Client: What is the starting design, and how does it sit on its target?

Consultant: It is a nanobody against a DUF4440 domain-containing protein from Phyllobacterium. Which sequences are you using?

Client: The target is MTDDFKTFIEKRKVVAQAYVNGDAGPLAKIAVKNFAATFFGPMGAVVEGAREVLGRYELDALSFDAGSESDLEIVHMCANGEIGYWAGFQNARLRMKGRAGTIPMRLRVTEIFRKEEGEWRLIHRHADPLFETKSHGTS

The nanobody is QVQLQESGGGLVQPGGSLRLSCAASGFTISSYDARWYRQAPGEEREFVAFIAPRGSATNYADSVKGRFTISRDNGKNTLYLQMNSLKPEDTAVYFCVAHNLFRPPSWGQGTQVTVSS

Modelled complex:
Amino acid sequence: MTDDFKTFIEKRKVVAQAYVNGDAGPLAKIAVKNFAATFFGPMGAVVEGAREVLGRYELDALSFDAGSESDLEIVHMCANGEIGYWAGFQNARLRMKGRAGTIPMRLRVTEIFRKEEGEWRLIHRHADPLFETKSHGTS
Amino acid sequence: QVQLQESGGGLVQPGGSLRLSCAASGFTISSYDARWYRQAPGEEREFVAFIAPRGSATNYADSVKGRFTISRDNGKNTLYLQMNSLKPEDTAVYFCVAHNLFRPPSWGQGTQVTVSS
């Protein structure tokens, strides 16, 4: 696993925070442009194609409001050459336009990245609801 | 068979008004946020207006604030866009969209709005 991918994943966390506050701009900058992309979203959503996936992220982000929080809990990650991934959880408290309060959203997440002109780009995101309580209390 | 159908487009002079309607069928619009987008020839599709599922919040592109009003009638399963003080640069095909985070977005076919003298 390369140090540049570990550094990039810290950036991915910041990108996710912007996204849940309604700003998809940082995510658009790390979205792949020249390779196939996929998004397998909560409750069985499927989006294929780099433009289509980015478009869906932009549509989804417009629903969010300021004051949301997001945390990525990396269970494991690895990079080799031009491919990297992480698997883990996203824990969010979401503010939605037109709704009072926050909505907890806990997701199981796998993301795959590929280098495009020397920069890590998101090519695949799989995110599904976490219904089971994680019993990992030693860290 | 989820469907959105726009109507109410047409030709109007600068300074005029139009009211677009978007009728939903095959699903109940009340659980979706709703939006209007527009696309002029040779341009990318752009956001126009947003309304929350129960109408409690709205948001507009800067270019239309104060002139356009989005609304919804959940009892009639219908969205509206009231367009006042129309300008030539508002000329576009207008699309309605129903969205939530968990399902594919539904797009209408579009209705042409032309603003010219």
């Amino acid at each position: 696993m390369t140090d540049d991918f570990k550094t990039f994943i810290e950036k991915r966390k910041v990108v996710a925070q912007a996204y849940v506050n309604g700003d998809a701009g940082p995510l658009a900058k790390i979205a792949v442009k020249n390779f196939a992309a996929t998004f397998f979203g909560p409750m069985g959503a499927v989006v294929e194609g780099a433009r289509e996936v980015l478009g869906r992220y932009e549509l989804d982000a417009l629903s969010f409001d300021a004051g949301s929080e997001s945390d990525l809990e990396i269970v494991h990650m690895c990079a080799n050459g031009e491919i990297g991934y992480w698997a883990g959880f996203q824990n969010a408290r979401l503010r939605m336009k037109g709704r009072a309060g926050t909505i907890p959203m806990r997701l199981r997440v796998t993301e795959i990245f590929r280098k495009e002109e020397g920069e890590w780009r998101l090519i695949h995101r799989h995110a599904d609801p976490l219904f089971e309580t994680k019993s990992h209390g030693t860290s | 068979q989820v469907q959105l159908q726009e109507s109410g487009g047409g030709l109007v002079q600068p300074g005029g008004s139009l009211r677009l309607s978007c009728a939903a069928s095959g699903f109940t619009i009340s659980s979706y946020d709703a939006r209007w987008y527009r696309q002029a020839p040779g341009e990318e599709r752009e956001f126009v207006a947003f309304i929350a599922p129960r109408g409690s919040a709205t948001n507009y592109a800067d270019s239309v604030k104060g002139r356009f009003t989005i609304s919804r009638d959940n009892g009639k399963n219908t969205l509206y866009l009231q367009m006042n003080s129309l300008k030539p640069e508002d000329t576009a095909v207008y699309f309605c969209v129903a969205h939530n985070l968990f399902r594919p977005p539904s797009w209408g076919q579009g209705t042409q709005v032309t603003v010219s003298s």

Consultant: Numbering is sequential along each chain, without an antibody scheme. All structures here, and all verdicts on binding, are computed rather than measured.

The binder covers a target helix bearing R56, L59, D60, L62 and S63. Its Y37, F47 and F50 lie against the two leucines, while its D33, R35 and H99 hydrogen-bond to S63. In CDR3, L101 meets the target's D60, F64 and M96, and F102 meets its P42 and M43. CDR2 reaches the target loop carrying K97 and G98.

Client: Imagine a version differing only by A57V/R103T. How would its affinity compare?

Consultant: Predicted affinity is far lower, so the start remains the current lead. In CDR2, A57 grazes the target's K97 and G98; in CDR3, R103 hydrogen-bonds through its backbone to the target's R56. The variant has no reliable pose, and those contacts don't explain why.

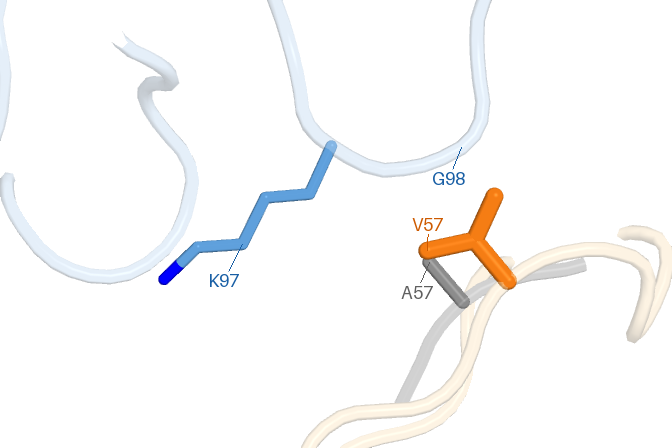
A57V near target K97 and G98, with old side chains gray, new ones orange and target residues blue. Each close-up shows one of several predicted models, with close polar atoms joined by dashes; the text follows the consensus of the predictions, so the two can differ.

Client: What's the effect of R35L/F50W?

Consultant: Negative, and strongly so in the prediction. CDR1's R35 hydrogen-bonds to the target's S63 and L59 backbone, which a leucine side chain cannot do. Tryptophan adds bulk where CDR2's F50 meets the target's L62 and K97. With no trustworthy pose, neither mutation can be singled out.

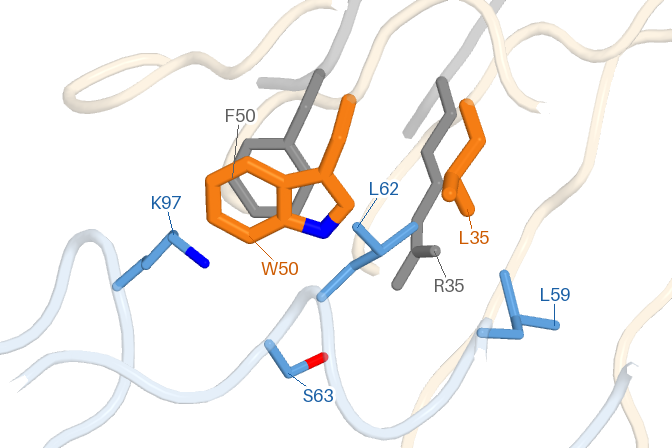
R35L/F50W beside target L59, L62, S63 and K97.

Client: How's binding affected by H99N/L101M?

Consultant: Very negatively, the model says, and no dependable pose emerges. The binder's H99 rests on target L59 and hydrogen-bonds to D60 and S63; shorter asparagine may not manage both jobs. Methionine also puts a more flexible chain against the target's F64 and M96.

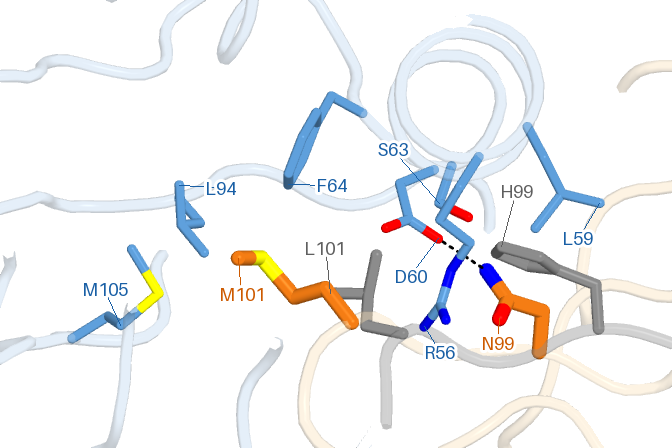
H99N/L101M among target residues including L59, D60, S63 and F64.

Client: How would R35L/S56D/A57V/R103T change the interaction?

Consultant: It is predicted to strengthen it, making this the current lead. L35 gives up arginine's hydrogen bonds and packs on target L59, a nonpolar match. V57 presses on target K97 and G98, which alanine only grazed. The binder's D56 loses serine's hydrogen bond to G98, while T103 keeps the backbone bond to target R56. Elsewhere, framework E44 gains contact with target R51, and W107 leaves L59.

Three of these mutations appeared in losing rounds, so context evidently matters, and none earns the credit alone.

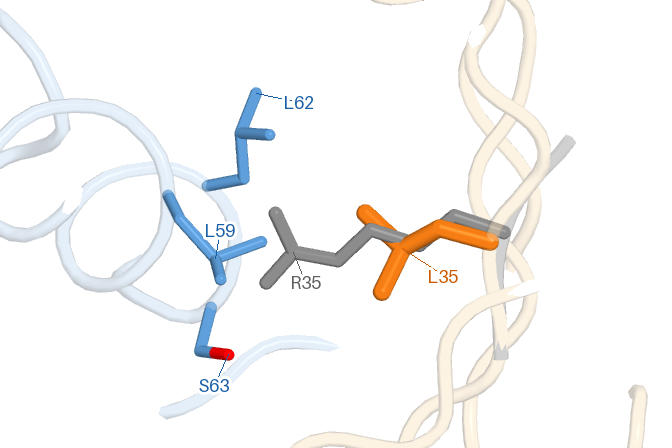
R35L beside target L59, L62 and S63.

Client: Does binding get worse or better with S31E/F50S/D56E/P105G?

Consultant: Much worse, by prediction, with no credible pose. The binder's S31 and D56 are marginal contacts, but F50 covers target L62, S63 and K97, and P105 lies on target R56 and L59. Serine and glycine probably leave those surfaces bare, and glycine may loosen CDR3.

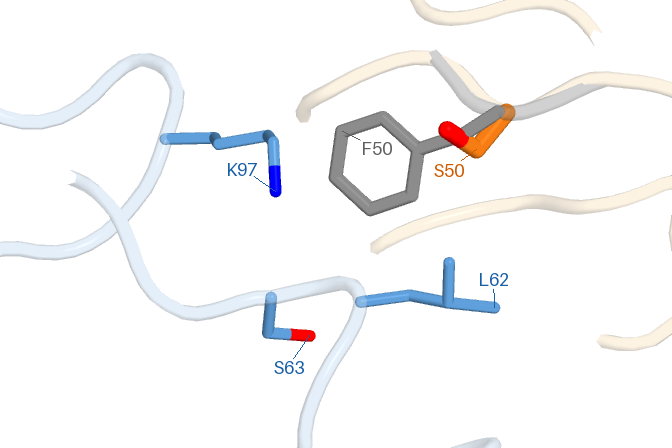
F50S laid onto the earlier pose, with target L62, S63 and K97.

Client: Would P53S/N100I strengthen the binder's grip?

Consultant: Yes, the computed grip strengthens, and this becomes the current lead. CDR2's position 53 only brushes target R99 either way, and CDR3's position 100 has no lasting contact. The effect may be indirect, through loop shape: the binder's A52 now packs on target K97, and its H99 packs on D60 while losing the bond to S63. The binder's R54 also nears target R99, a potentially repulsive pairing.

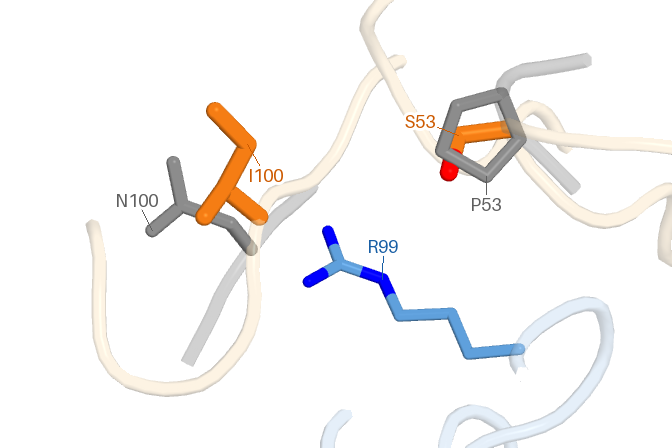
P53S/N100I, with target R99.

Client: How would affinity compare with V57T/P105L?

Consultant: Predicted affinity is lower, and the pose changes. Threonine resembles valine in shape but is polar, and it loses the contact with target K97 and G98. L105 only skims target R56, whereas proline packed on both R56 and L59. Either loss could cause the shift or follow from it.

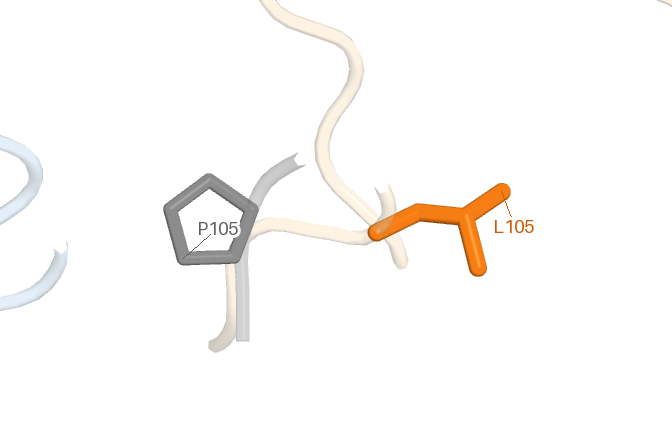
P105L, with the old binder laid onto the new pose and no target residue close enough to draw.

Client: And the effect of A52S/S53D?

Consultant: Negative, in the model. D53 gains a salt bridge to target R99, but S52 only brushes K97, where alanine packed, and the binder's F50 loses contact with S63. An exposed salt bridge may not repay that lost packing.

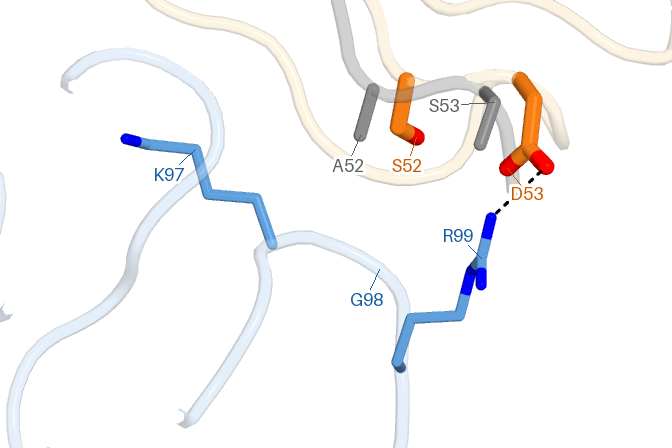
A52S/S53D near target K97, G98 and R99.

Client: How's binding affected by A52W/T103S?

Consultant: Very negatively, as computed, without a reliable pose. Tryptophan may be too large for alanine's place against target K97. Serine also lacks the methyl group of T103, which in the current lead rests on target M43.

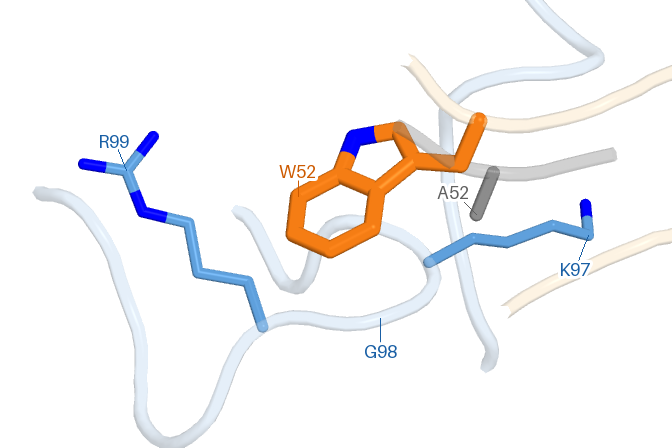
A52W near target K97, G98 and R99.

Client: How would L35R/L101V change the interaction?

Consultant: It is expected to weaken it greatly, and no pose is convincing. Restoring arginine puts a long, charged chain where L35 meets target L59; the start accommodated that, but this background may not. Valine shortens the side chain facing target D60, S63, F64 and M96. This round can't separate the two.

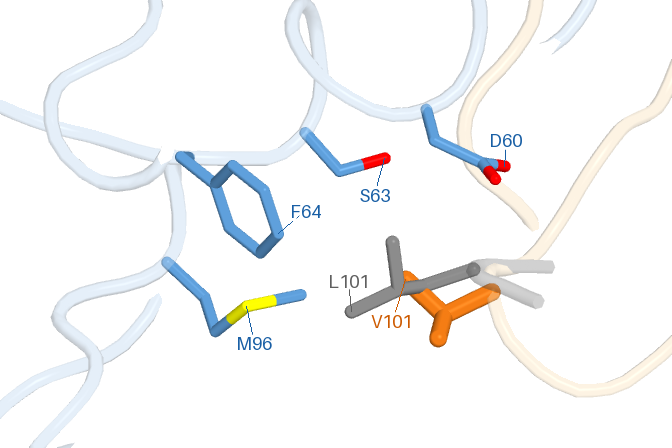
L101V laid onto the earlier pose, with target D60, S63, F64 and M96.

Client: Is binding worse or better with A52G/L101I?

Consultant: Far worse, the prediction says. I101 keeps leucine's target partners, whereas G52 loses the contact with K97. That suggests alanine's methyl matters, or that glycine makes CDR2 too mobile, though neither mutation is tested alone.

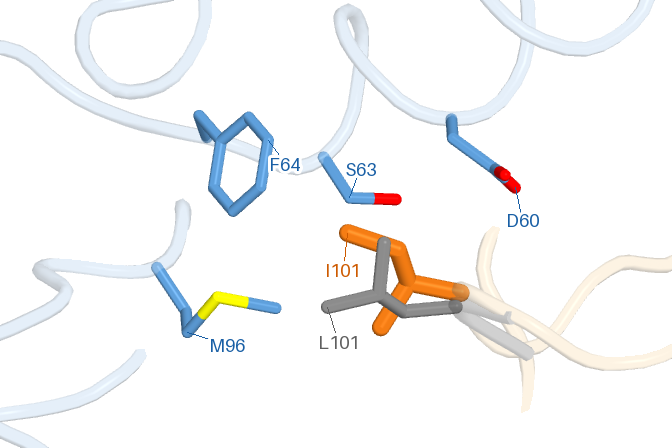
L101I against target D60, S63, F64 and M96.

Client: Would D33L/V57P/F102M/P104R strengthen the grip?

Consultant: No, the modelled grip is far weaker, with no dependable pose. Leucine cannot make D33's hydrogen bond to target S63, and proline constrains the backbone where V57 meets K97. Methionine removes the ring lying on target P42, M43 and M105. Arginine at 104 adds positive charge near target R56. Any of these could contribute.

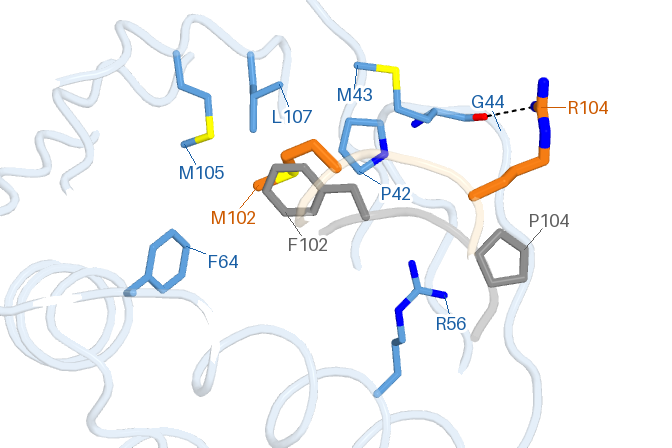
F102M/P104R among target residues including P42, M43, R56 and M105.

Client: Imagine F50D/V57H. How does affinity compare?

Consultant: It is predicted to be far lower, and the pose is uncertain. Aspartate puts a charge where F50 covers target L62, which is probably costly even with K97 nearby. Histidine is bulkier and more polar than the valine against target K97 and G98.

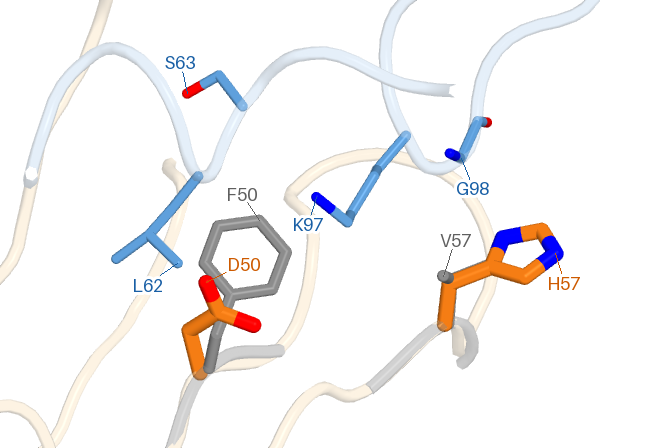
F50D/V57H laid onto the earlier pose, with target L62, S63, K97 and G98.

Client: What's the effect of D33L/A52L/N59D/L101V?

Consultant: Strongly negative in the model, with no trustworthy pose. The hydrogen bond to target S63 is again forfeited, and leucine at 52 may crowd K97. The binder's N59 only grazes the target, and valine trims the side chain facing F64 and M96. Their separate shares are unknown.

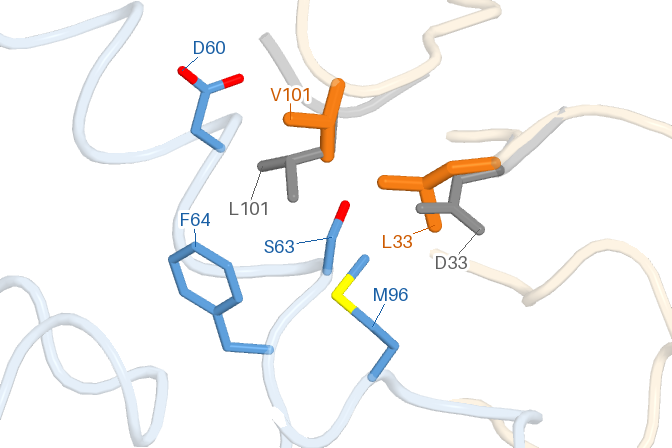
D33L/L101V laid onto the earlier pose, with target D60, S63, F64 and M96.

Client: How's binding affected by L35S/F50V/H99L/L101F?

Consultant: Very negatively, by computation, and no pose is reliable. Serine and valine shrink the cover over target L59 and L62. Leucine cannot reproduce H99's hydrogen bond to target D60, and phenylalanine may overfill the space beside F64 and M96.

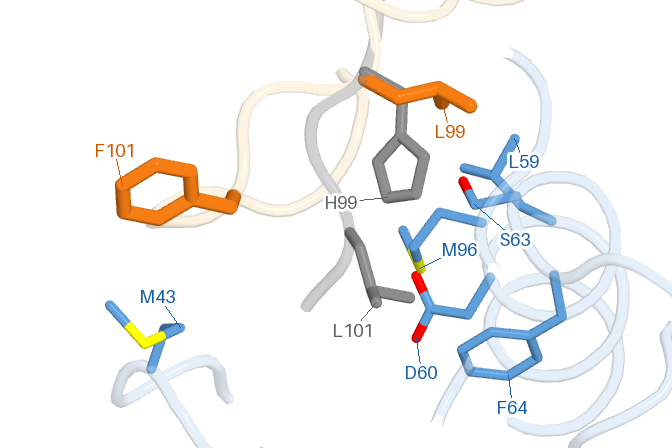
H99L/L101F laid onto the earlier pose, with target residues including L59, D60, F64 and M96.

Client: How would V57I/F102L change the interaction?

Consultant: It is predicted to weaken it sharply, leaving no credible pose. Both mutations stay hydrophobic, so shape may be the issue. Isoleucine adds bulk against target K97 and G98, and leucine lacks the flat ring spanning target P42, M43 and M105.

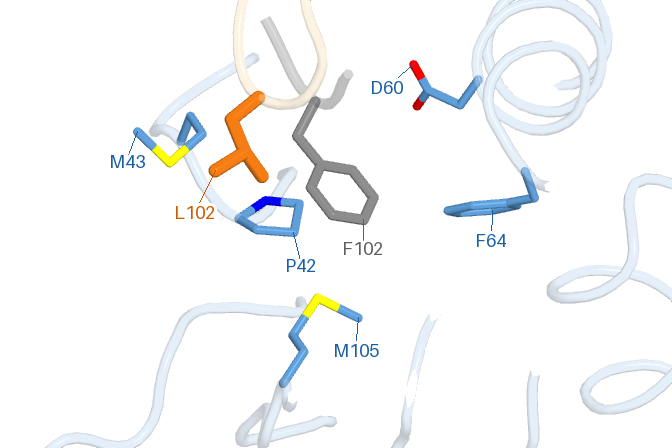
F102L laid onto the earlier pose, with target P42, M43, D60, F64 and M105.

Client: Worse or better with A34M/L101V?

Consultant: Better, according to the prediction, so it becomes the current lead. V101 keeps leucine's contacts with target D60, S63, F64 and M96. CDR1's position 34 has no lasting target contact before or after, so methionine may act within the nanobody's core. The contacts don't explain the gain, but valine's earlier losses evidently depended on its accompanying mutations.

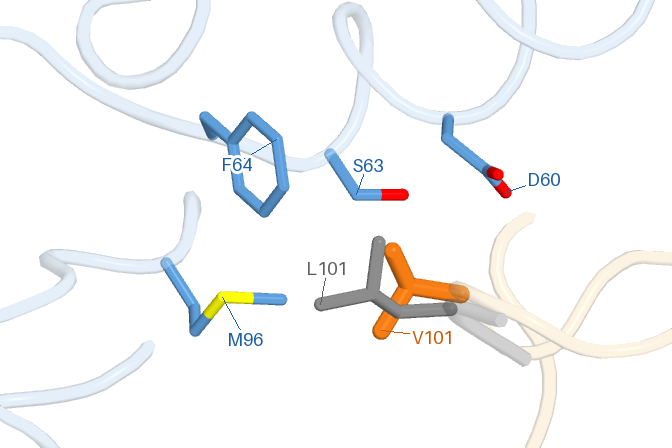
L101V against target D60, S63, F64 and M96.

Client: Which design is best overall?

Consultant: That one, which carries A34M/R35L/P53S/S56D/A57V/N100I/L101V/R103T. It has a confidently modelled interface and far better predicted binding than the start.

Its sequence is QVQLQESGGGLVQPGGSLRLSCAASGFTISSYDMLWYRQAPGEEREFVAFIASRGDVTNYADSVKGRFTISRDNGKNTLYLQMNSLKPEDTAVYFCVAHIVFTPPSWGQGTQVTVSS

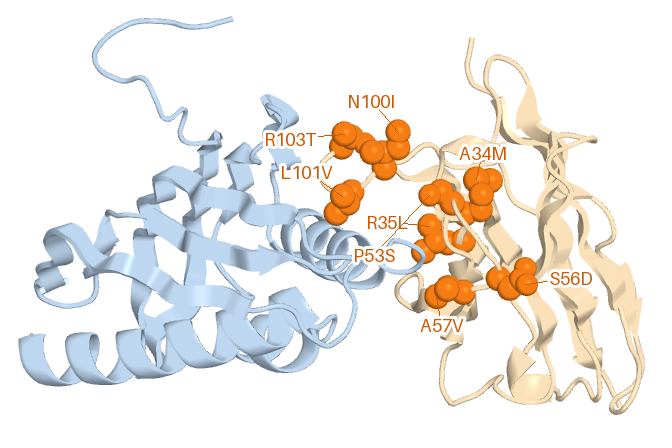
The final complex, with the target pale blue, the binder pale orange and side chains that differ from the start as orange spheres.

Client: So what does this target want from a binder?

Consultant: The predictions favor nonpolar cover for the target's L59 and L62, supplied by the binder's L35, Y37, F47, F50 and P105. They favor a medium aliphatic side chain at 101 against target F64 and M96, and phenylalanine at 102 across P42, M43 and M105. The target's K97 loop suits compact nonpolar residues, alanine at 52 and valine at 57. Polar anchors complete the site: the binder's D33 to target S63, H99 to D60, and E44 in a salt bridge with R51.

The predictions discourage replacing the phenylalanines at 50 and 102, enlarging or removing the methyl at 52, stripping out the hydrogen bonds from 33 and 99, or trading packing for a peripheral salt bridge. Every round combines mutations, so these preferences are inferences and may shift with the background.